The binder covered a largely helical surface near the C-terminus of the very short patch repair endonuclease from an Opitutae bacterium, along with neighbouring strands and a loop. It was an antibody Fv, numbered here sequentially along each chain.

Target sequence: MSPKARSRHMAKIRSRDTKPELAVRRALRLLGFKFRSGNTTVARLPGRPDFVLSDRATVLFVHGCFWHRHMNCAANRTPKTNIAFWRKKFAGNIARDRKATRELRRLGWRVLTLWECQTGSQNHLLQLLDRKLAAT

Starting Fv: VH: EVKLVESGGGLVQPGGSLKLSCAASGITISGAAMSWVRQTPEKRLEWVAYIRADGAASYYPDTVKGRFTISRDNAKNSLYLQMSSLRSEDTAMYYCARERVSRYGSATMDVWGAGTTVTVSS VL: DIQMTQSPSSLSASLGGKVTITCKASQDIDNDLAWYQHKPGKGPRLLIQYTSTLEPDIPSRFTGSGSGRDYSFSISNLEPEDIAIYYCLQDNYLQTFGGGTQLEIK

This is the structural model for those sequences.
């Protein structure tokens, strides 16, 4: 992606987009799922999940594709400068994500990860969440 | 014995309609989401409809949206697919399936029927 | 949508042998991958969910592995009842199937 195209893409996101967490919150409400979110509610769980659905023993993470290295996603491009710095930072993020997931599962939680690129269409997000949370 | 049995398939002209049924026995479907999946003559599997356990929400791919309607009658332990404006591309073996979500968060279809054939031809 | 590229489209192997089928996703699917067996006159049968977890009553000669975009399914000690079409299914985003693999036993 050219620098000009990247700049236009980022400006479009900032001017029109709801944060991925807000899109997921809206979808959970529309589907009628009971959940908790926010710093104080979920802060004591490993990895600080974005949403906790206690009645389903399920936690949700909403990950930014760049920072959490969503493989082959258009938003997941490796920076061309400071390669060693970025390589270390990304490896750290991936390791923390995996550790939190393992600990949450050991504690009996079902762990779902949603990527920001998966939150852009409300209809698709509703279908995705409904299907993954459909135990009831 | 756990069983899903589809019926209602047949030969129909383009533009026609059919209603498929799926009767469940040995399992109760009221607590589970259900889907219809079709196998084309080229042996590709395609999801075509999904309905929540309580029937309050249903979803379709663009290829069938507006033409197919999934419904359920939990009291009769039955699932339905109303198909209209049928096209030759809808020719397939149609399966009903029970959805299941694992402790890992994967949604899969763990119980399937044997299918019913729909042929759309002049 | 996530495309699933399944290889090979067909294969032939001897009784008692081993075969491996692969699925490659167009993007990371976070191990949300299942394997199905489909025989004529029957519905598809779920064999493996979440990459490597066998369903109840599925023999351990069926195995799955992989991560990210790249997944493998193997059958060892091939038996005549293994003649079928095998499919992968991703469930990370808006369920899609692989194109299928026809297994023959010579």
């Amino acid at each position: 992606m050219s620098p000009k195209a990247r700049s236009r893409h980022m400006a479009k996101i900032r001017s029109r987009d709801t944060k991925p967490e807000l899109a997921v919150r809206r979808a959970l409400r529309l589907l009628g799922f009971k959940f908790r979110s926010g710093n104080t509610t979920v802060a004591r769980l490993p990895g600080r999940p974005d949403f906790v659905l206690s009645d389903r023993a399920t936690v949700l993470f909403v990950h930014g594709c760049f920072w959490h290295r969503h493989m082959n996603c258009a938003a997941n491009r490796t920076p061309k400068t400071n390669i060693a710095f970025w390589r270390k930072k990304f490896a750290g993020n991936i390791a923390r994500d995996r550790k939190a997931t393992r600990e949450l599962r050991r504690l009996g939680w079902r762990v779902l990860t949603l990527w920001e690129c998966q939150t852009g269409s409300q209809n698709h997000l509703l279908q995705l969440l409904d299907r993954k949370l459909a135990a009831t | 014995e756990v069983k899903l049995v589809e019926s209602g398939g047949g030969l129909v002209q383009p533009g026609g309609s059919l209603k498929l049924s799926c009767a469940a026995s040995g399992i109760t479907i009221s607590g589970a989401a259900m889907s219809w999946v079709r196998q084309t003559p080229e042996k590709r599997l395609e999801w075509v409809a999904y309905i929540r356990a309580d029937g309050a929400a249903s979803y379709y791919p663009d290829t069938v949206k507006g033409r197919f309607t999934i419904s359920r009658d939990n009291a009769k332990n039955s699932l339905y697919l109303q198909m209209s404006s049928l096209r030759s591309e809808d020719t397939a073996m149609y399966y009903c399936a029970r959805e299941r979500v694992s402790r890992y968060g994967s949604a899969t279809m763990d119980v399937w029927g044997a299918g019913t054939t729909v042929t759309v031809s002049s | 949508d996530i495309q699933m590229t399944q290889s090979p489209s067909s294969l032939s192997a001897s009784l008692g042998g081993k075969v491996t089928i692969t699925c490659k996703a167009s993007q990371d699917i976070d191990n949300d991958l299942a394997w199905y067996q489909h025989k004529p006159g029957k519905g598809p049968r779920l064999l493996i969910q979440y990459t490597s977890t066998l369903e109840p009553d599925i023999p351990s000669r069926f195995t799955g592995s992989g991560s990210g975009r790249d997944y493998s399914f193997s059958i060892s000690n091939l038996e005549p009842e293994d003649i079928a079409i095998y499919y992968c299914l991703q469930d990370n985003y808006l369920q899609t199937f692989g194109g299928g693999t026809q297994l023959e036993i010579k």

All structures and effects on binding below were computed, and none was tested experimentally. Each trial was built on the best design so far, the baseline, and compared with it.

With heavy-chain p.Arg52His/p.Ser106Ile and light-chain p.Asp91Ser in place, predicted binding fell sharply in the first trial. Heavy-chain Arg52 had formed a salt bridge with target Asp130, and light-chain Asp91 another with target Lys132, while heavy-chain Ser106 only grazed that lysine. The variant could not be placed reliably. Losing two charge pairs was a plausible cause, and the starting design remained the baseline.

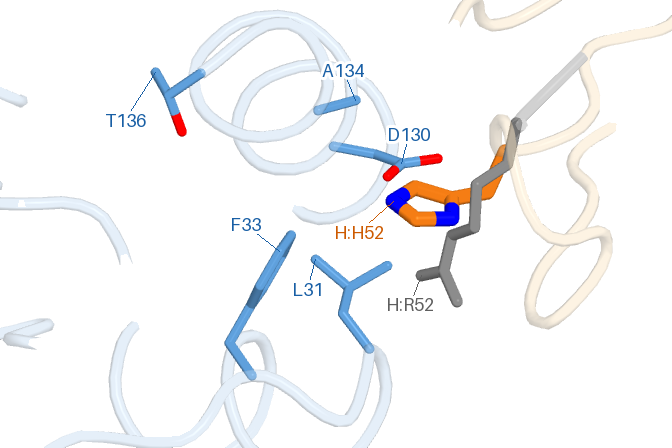
Heavy-chain p.Arg52His near target Leu31 and Asp130, with the old side chain gray, the new one orange and target residues blue. Only one of the repeated predictions is pictured each time, with dashes for its possible hydrogen bonds; some don't hold up in repeat predictions, and the text doesn't count them.

Trial 2 set heavy-chain p.Tyr50Arg/p.Tyr59Met/p.Tyr104His against the baseline, and the prediction was far worse. Tyr50 had rested against target Arg131 and Tyr104 against target Arg105. Tyr59 had lain across target Leu126, Gln127 and Asp130, hydrogen-bonding to the last. No dependable complex emerged, perhaps because three broad rings were replaced and a positive charge was introduced beside target Arg131.

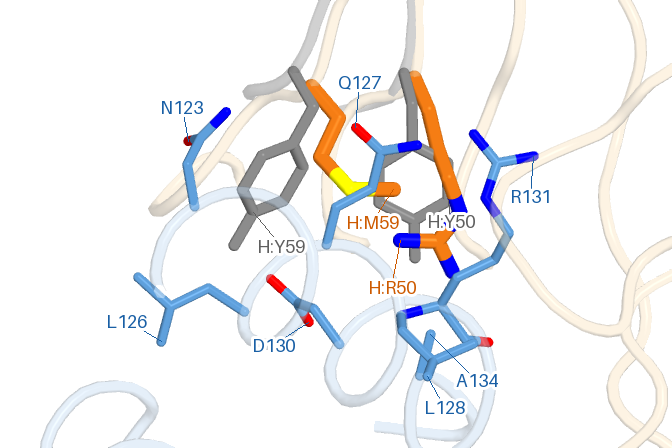
Heavy-chain p.Tyr59Met/p.Tyr50Arg overlaid on the earlier pose, near target Gln127, Asp130 and Arg131.

Light-chain p.Asp91Met/p.Tyr93Leu/p.Leu94Arg, in trial 3, was predicted to be strongly affinity-reducing. Besides the Asp91 salt bridge, this CDR-L3 stretch had supplied Tyr93, which touched target Gln118 and Leu128 and hydrogen-bonded to His124. Light-chain Leu94 had sat against target His124 and Gln127. The binding mode became uncertain, and the three changes could not be judged separately.

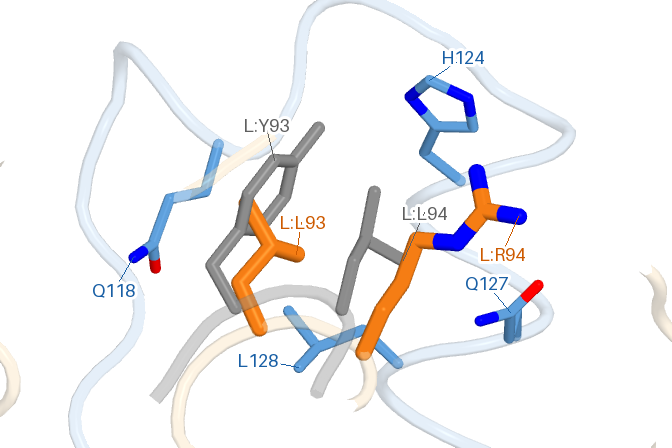
Light-chain p.Tyr93Leu/p.Leu94Arg overlaid on the earlier pose, near target Gln118, His124, Gln127 and Leu128.

Trial 4 looked at heavy-chain p.Gly31Asn, and the predicted call was essentially no effect. Glycine had brushed target Ala135, and asparagine brushed both Ala135 and Thr136. This CDR-H1 position seemed too peripheral to matter much, and the change was not kept.

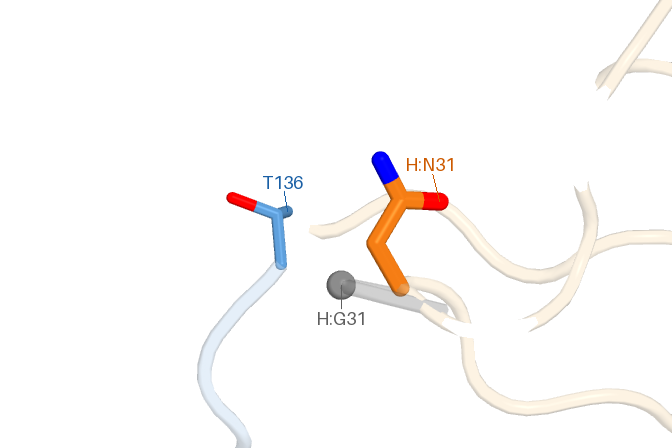
Heavy-chain p.Gly31Asn beside target Thr136.

With heavy-chain p.Ala57Arg in trial 5, predicted binding rose. The CDR-H2 alanine had hardly reached target Asp130. Arginine extended to a neighbouring helix, lying against target Leu31 and hydrogen-bonding to the backbone of Leu30. Its long aliphatic stem and hydrogen-donating tip probably suited this mix of greasy side chain and exposed backbone. This became the baseline.

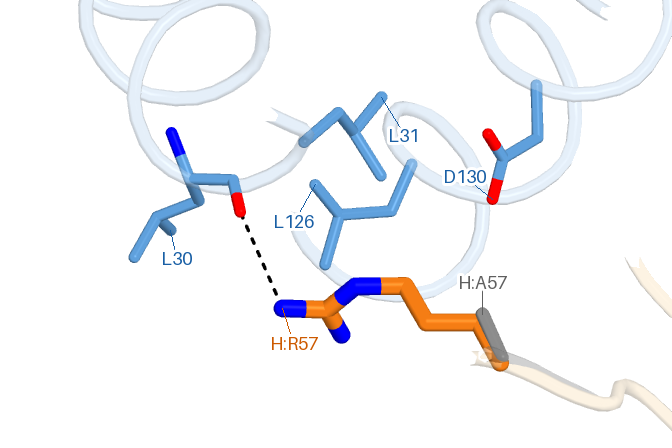
Heavy-chain p.Ala57Arg with target Leu30, Leu31, Leu126 and Asp130.

Trial 6 compared heavy-chain p.Tyr59Val with that baseline, and modelled binding was far worse. This lone change left no credible pose. Valine has neither the reach to cover target Leu126, Gln127 and Asp130 nor a hydroxyl to bond with the aspartate, so the tyrosine's ring, its hydroxyl or both appeared important.

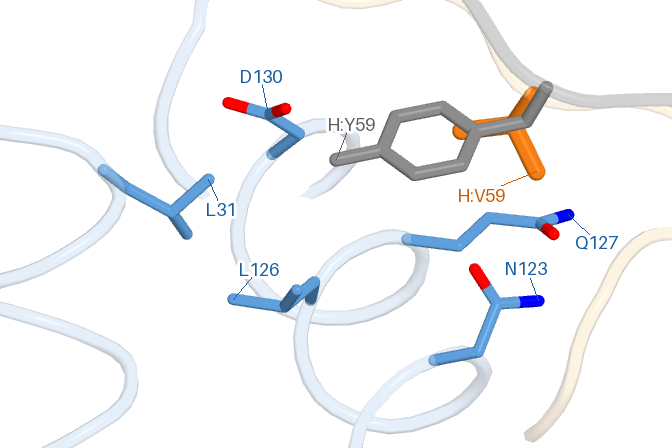
Heavy-chain p.Tyr59Val overlaid on the earlier pose, near target Leu126, Gln127 and Asp130.

Heavy-chain p.Gly31Asp with light-chain p.Tyr50Arg/p.Leu94His, in trial 7, was classed as roughly neutral for predicted affinity. Heavy-chain Asp31 made no lasting contact, and light-chain Arg50 brought a like charge close to target Arg105. Light-chain His94 preserved the leucine's contacts and added a hydrogen bond to target Gln127. Elsewhere, light-chain Ser26 gained a bond to target Asn72, but two hydrogen bonds and the light-chain Asp91 salt bridge disappeared. Gains and losses may have cancelled, and the baseline stayed.

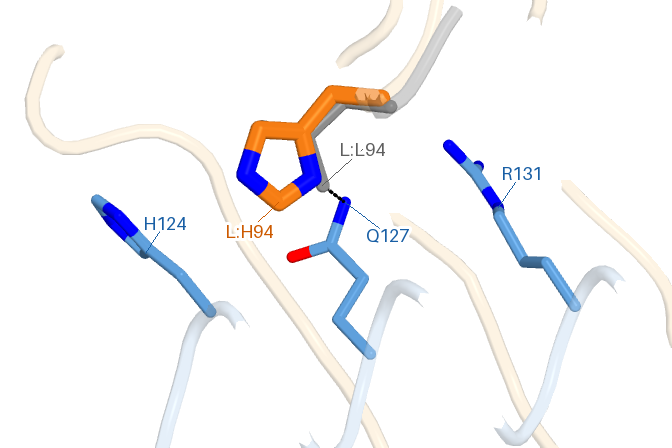
Light-chain p.Leu94His with target His124, Gln127 and Arg131.

Trial 8 examined heavy-chain p.Val101Thr with light-chain p.Tyr50Trp/p.Leu94Ser, and the predicted call was reduced binding. Heavy-chain Thr101 traded contact with target Lys132 for Thr136, and light-chain Trp50 still only skimmed target Arg105. Light-chain Ser94 lost hold of target His124 and Gln127. The bonds lost in trial 7 vanished here too, so the smaller side chain at 94 was one possible reason for the different result.

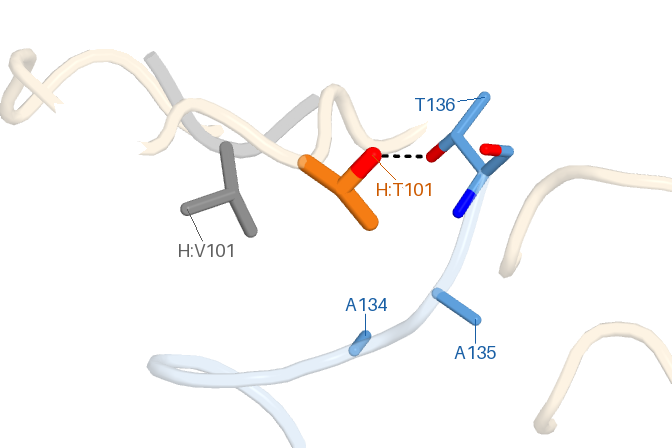
Heavy-chain p.Val101Thr near target Ala134, Ala135 and Thr136, with the old binder overlaid on the new pose.

With heavy-chain p.Glu99Trp in trial 9, predicted binding dropped. The CDR-H3 glutamate had formed a salt bridge with target Arg131, whereas tryptophan merely leaned against it. Light-chain Asp91 picked up a salt bridge to that arginine, but light-chain Gln95 lost its hydrogen bond to it and heavy-chain Trp47 lost contact. A bulky neutral ring apparently could not replace the counter-charge.

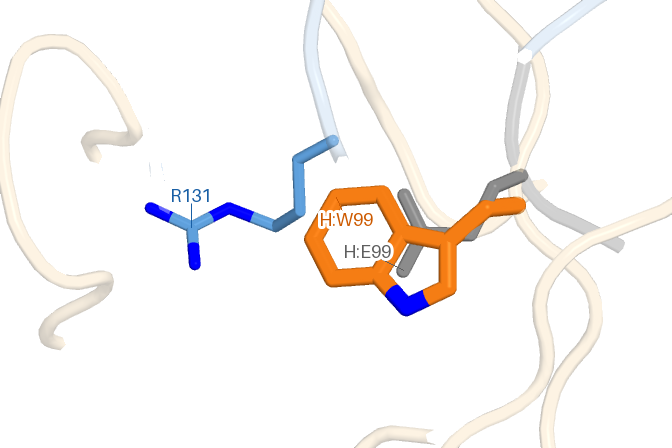
Heavy-chain p.Glu99Trp beside target Arg131.

Trial 10 put heavy-chain p.Tyr50Thr/p.Gly105Ala with light-chain p.Asp28Glu against the baseline, and the prediction was much worse. Heavy-chain Tyr50 had covered target Arg131 and bonded to the Asp130 backbone. Heavy-chain Gly105 and light-chain Asp28 had made backbone hydrogen bonds to target Lys132 and Met71, respectively. With no trustworthy pose to inspect, the missing ring was only a suspect.

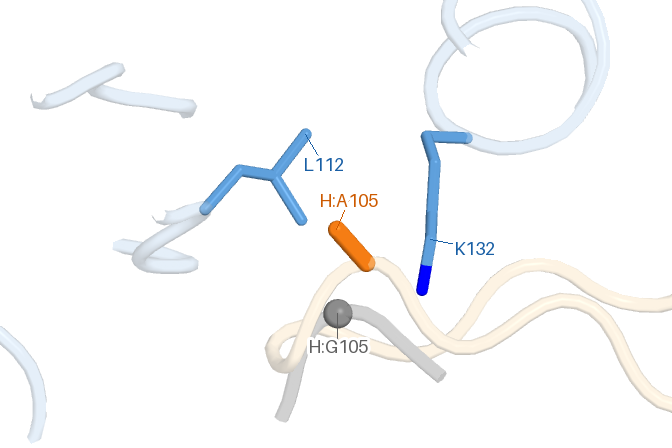
Heavy-chain p.Gly105Ala overlaid on the earlier pose, near target Leu112 and Lys132.

Heavy-chain p.Ala33Tyr/p.Tyr59Ile with light-chain p.Leu94Lys, in trial 11, was predicted to be strongly affinity-reducing. Heavy-chain Ala33 had made no stable contact, while the other two positions had flanked target Gln127. The complex could not be modelled with confidence. Given trial 6, losing heavy-chain Tyr59 might have been enough.

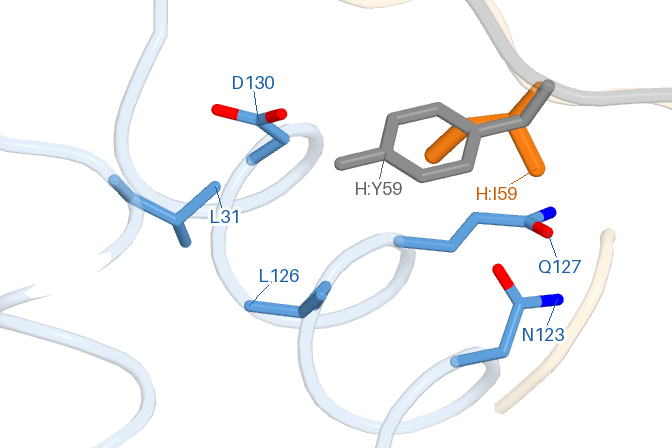
Heavy-chain p.Tyr59Ile overlaid on the earlier pose, near target Leu126, Gln127 and Asp130.

Trial 12 looked at heavy-chain p.Ser35Gly with light-chain p.Asp30Asn/p.Asp91Tyr, and the predicted call was a large loss of binding. Heavy-chain position 35 gave up a faint contact with target Arg131, and light-chain position 30 stayed disengaged. Light-chain Tyr91 kept the backbone hydrogen bond to target Lys132 but could not form a salt bridge. That probably contributed, although trial 7 had lost the same bridge without an overall penalty.

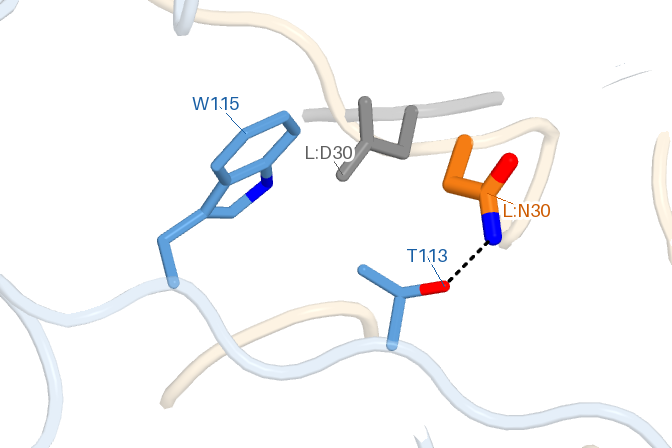
Light-chain p.Asp30Asn near target Thr113 and Trp115.

With heavy-chain p.Tyr50His/p.Arg52Lys/p.Gly105Met in trial 13, predicted binding rose. His50 stayed against target Arg131 and hydrogen-bonded to it. Lys52 lost the arginine's bond to the target Leu31 backbone but retained the salt bridge to Asp130, which heavy-chain Arg57 now joined. Met105 kept the backbone bond to target Lys132 and added packing against Thr58, Arg110, Leu112 and Lys132. A flexible nonpolar chain plausibly suited that leucine and the aliphatic stems around it, though no change was isolated. All three entered the baseline.

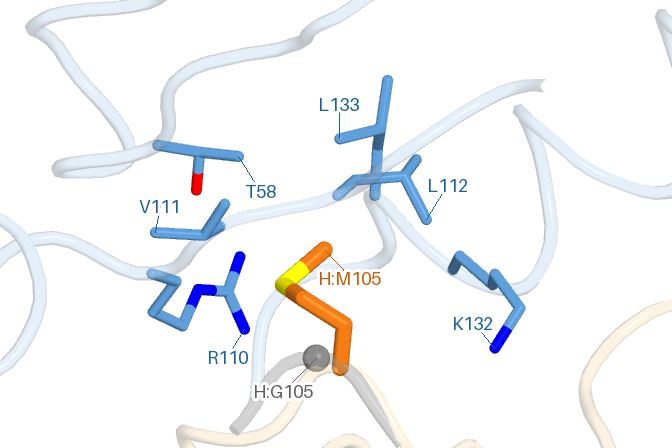
Heavy-chain p.Gly105Met with target Thr58, Arg110, Leu112 and Lys132.

Trial 14 compared heavy-chain p.Tyr59Asp/p.Val101Ile plus light-chain p.Asp91Gly with the baseline, and modelled binding was far worse. Heavy-chain Val101 had touched target Thr136. The other changes put an acid where tyrosine had bonded to target Asp130 and removed an acid paired with target Lys132. Both looked electrostatically unfavourable, but no reliable pose was available to check.

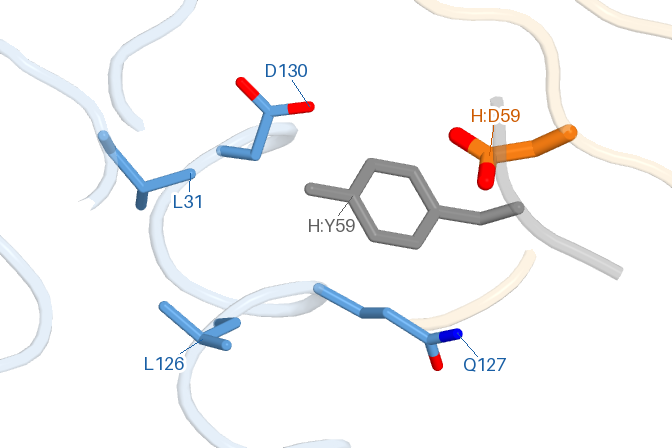
Heavy-chain p.Tyr59Asp near target Leu126, Gln127 and Asp130.

Heavy-chain p.His50Tyr/p.Ser106Thr with light-chain p.Thr53Lys, in trial 15, was classed as enhancing predicted affinity. The restored heavy-chain tyrosine lay against target Arg131 without the histidine's hydrogen bond. Heavy-chain Thr106 only grazed target Lys132, and light-chain position 53 remained out of steady contact. The contacts did not explain the gain, but all three changes were carried forward.

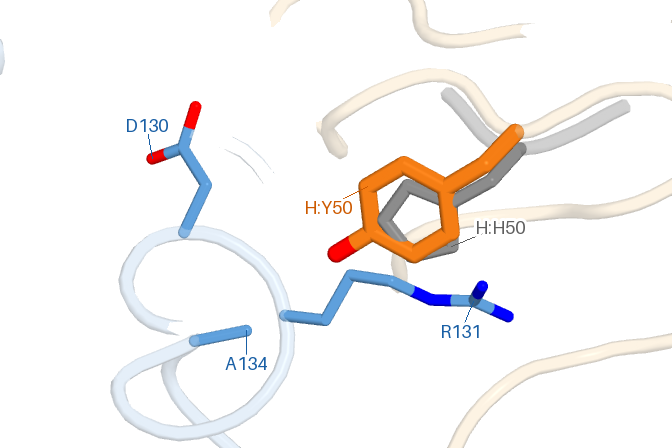
Heavy-chain p.His50Tyr with target Asp130, Arg131 and Ala134.

Trial 16 examined heavy-chain p.Tyr50Leu/p.Arg57Tyr/p.Thr106Ile, and the predicted call was greatly reduced binding. Leu50 still touched target Arg131, and Ile106 remained marginal. Tyr57 kept contact with target Leu31 and bonded to the Leu30 backbone, but the salt bridge to Asp130 was gone. Losing that charge and the ring over target Arg131 may both have mattered.

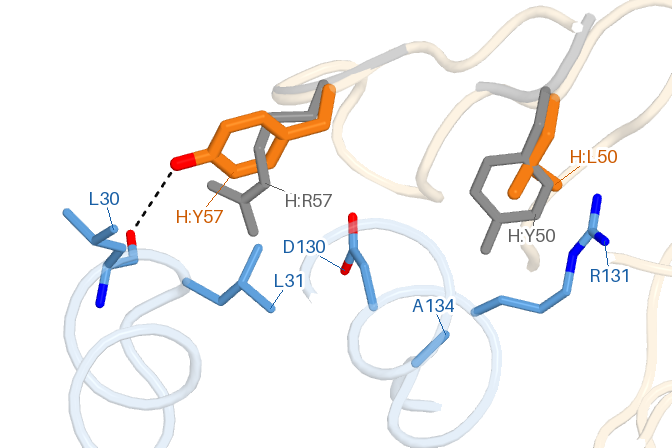
Heavy-chain p.Arg57Tyr/p.Tyr50Leu with target Leu30, Leu31, Asp130 and Arg131.

The best design overall came from trial 15, carrying heavy-chain p.Arg52Lys/p.Ala57Arg/p.Gly105Met/p.Ser106Thr and light-chain p.Thr53Lys. It was predicted to bind far better than the start, with moderate confidence in the modelled interface.

Final Fv: VH: EVKLVESGGGLVQPGGSLKLSCAASGITISGAAMSWVRQTPEKRLEWVAYIKADGARSYYPDTVKGRFTISRDNAKNSLYLQMSSLRSEDTAMYYCARERVSRYMTATMDVWGAGTTVTVSS VL: DIQMTQSPSSLSASLGGKVTITCKASQDIDNDLAWYQHKPGKGPRLLIQYTSKLEPDIPSRFTGSGSGRDYSFSISNLEPEDIAIYYCLQDNYLQTFGGGTQLEIK

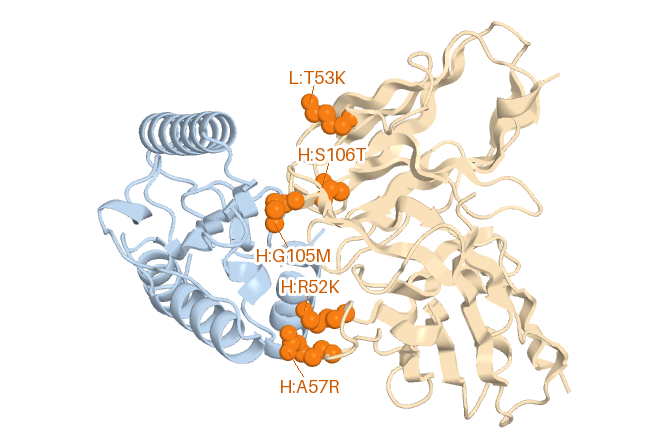
The final complex, with the target pale blue, the binder pale orange and side chains that differ from the start as orange spheres.

The predictions favoured a binder that matched the charges of target Asp130, Arg131 and Lys132. That meant long basic side chains at heavy-chain 52 and 57 for Asp130, glutamate at heavy-chain 99 for Arg131, and aspartates at light-chain 91 and 32 for Lys132, although 32 was never varied. Around those pairs, they favoured tyrosine at heavy-chain 59 and an aromatic ring at heavy-chain 50. On less direct evidence, they also favoured methionine at heavy-chain 105, reaching target Leu112, and leucine or histidine at light-chain 94.

The clearest things to avoid, each supported by a single change, were shrinking heavy-chain Tyr59 and swapping heavy-chain Glu99 for a bulky neutral residue. Every variant that replaced light-chain Asp91 or put a non-aromatic residue at heavy-chain 50 was also predicted to bind far worse, though always alongside other changes.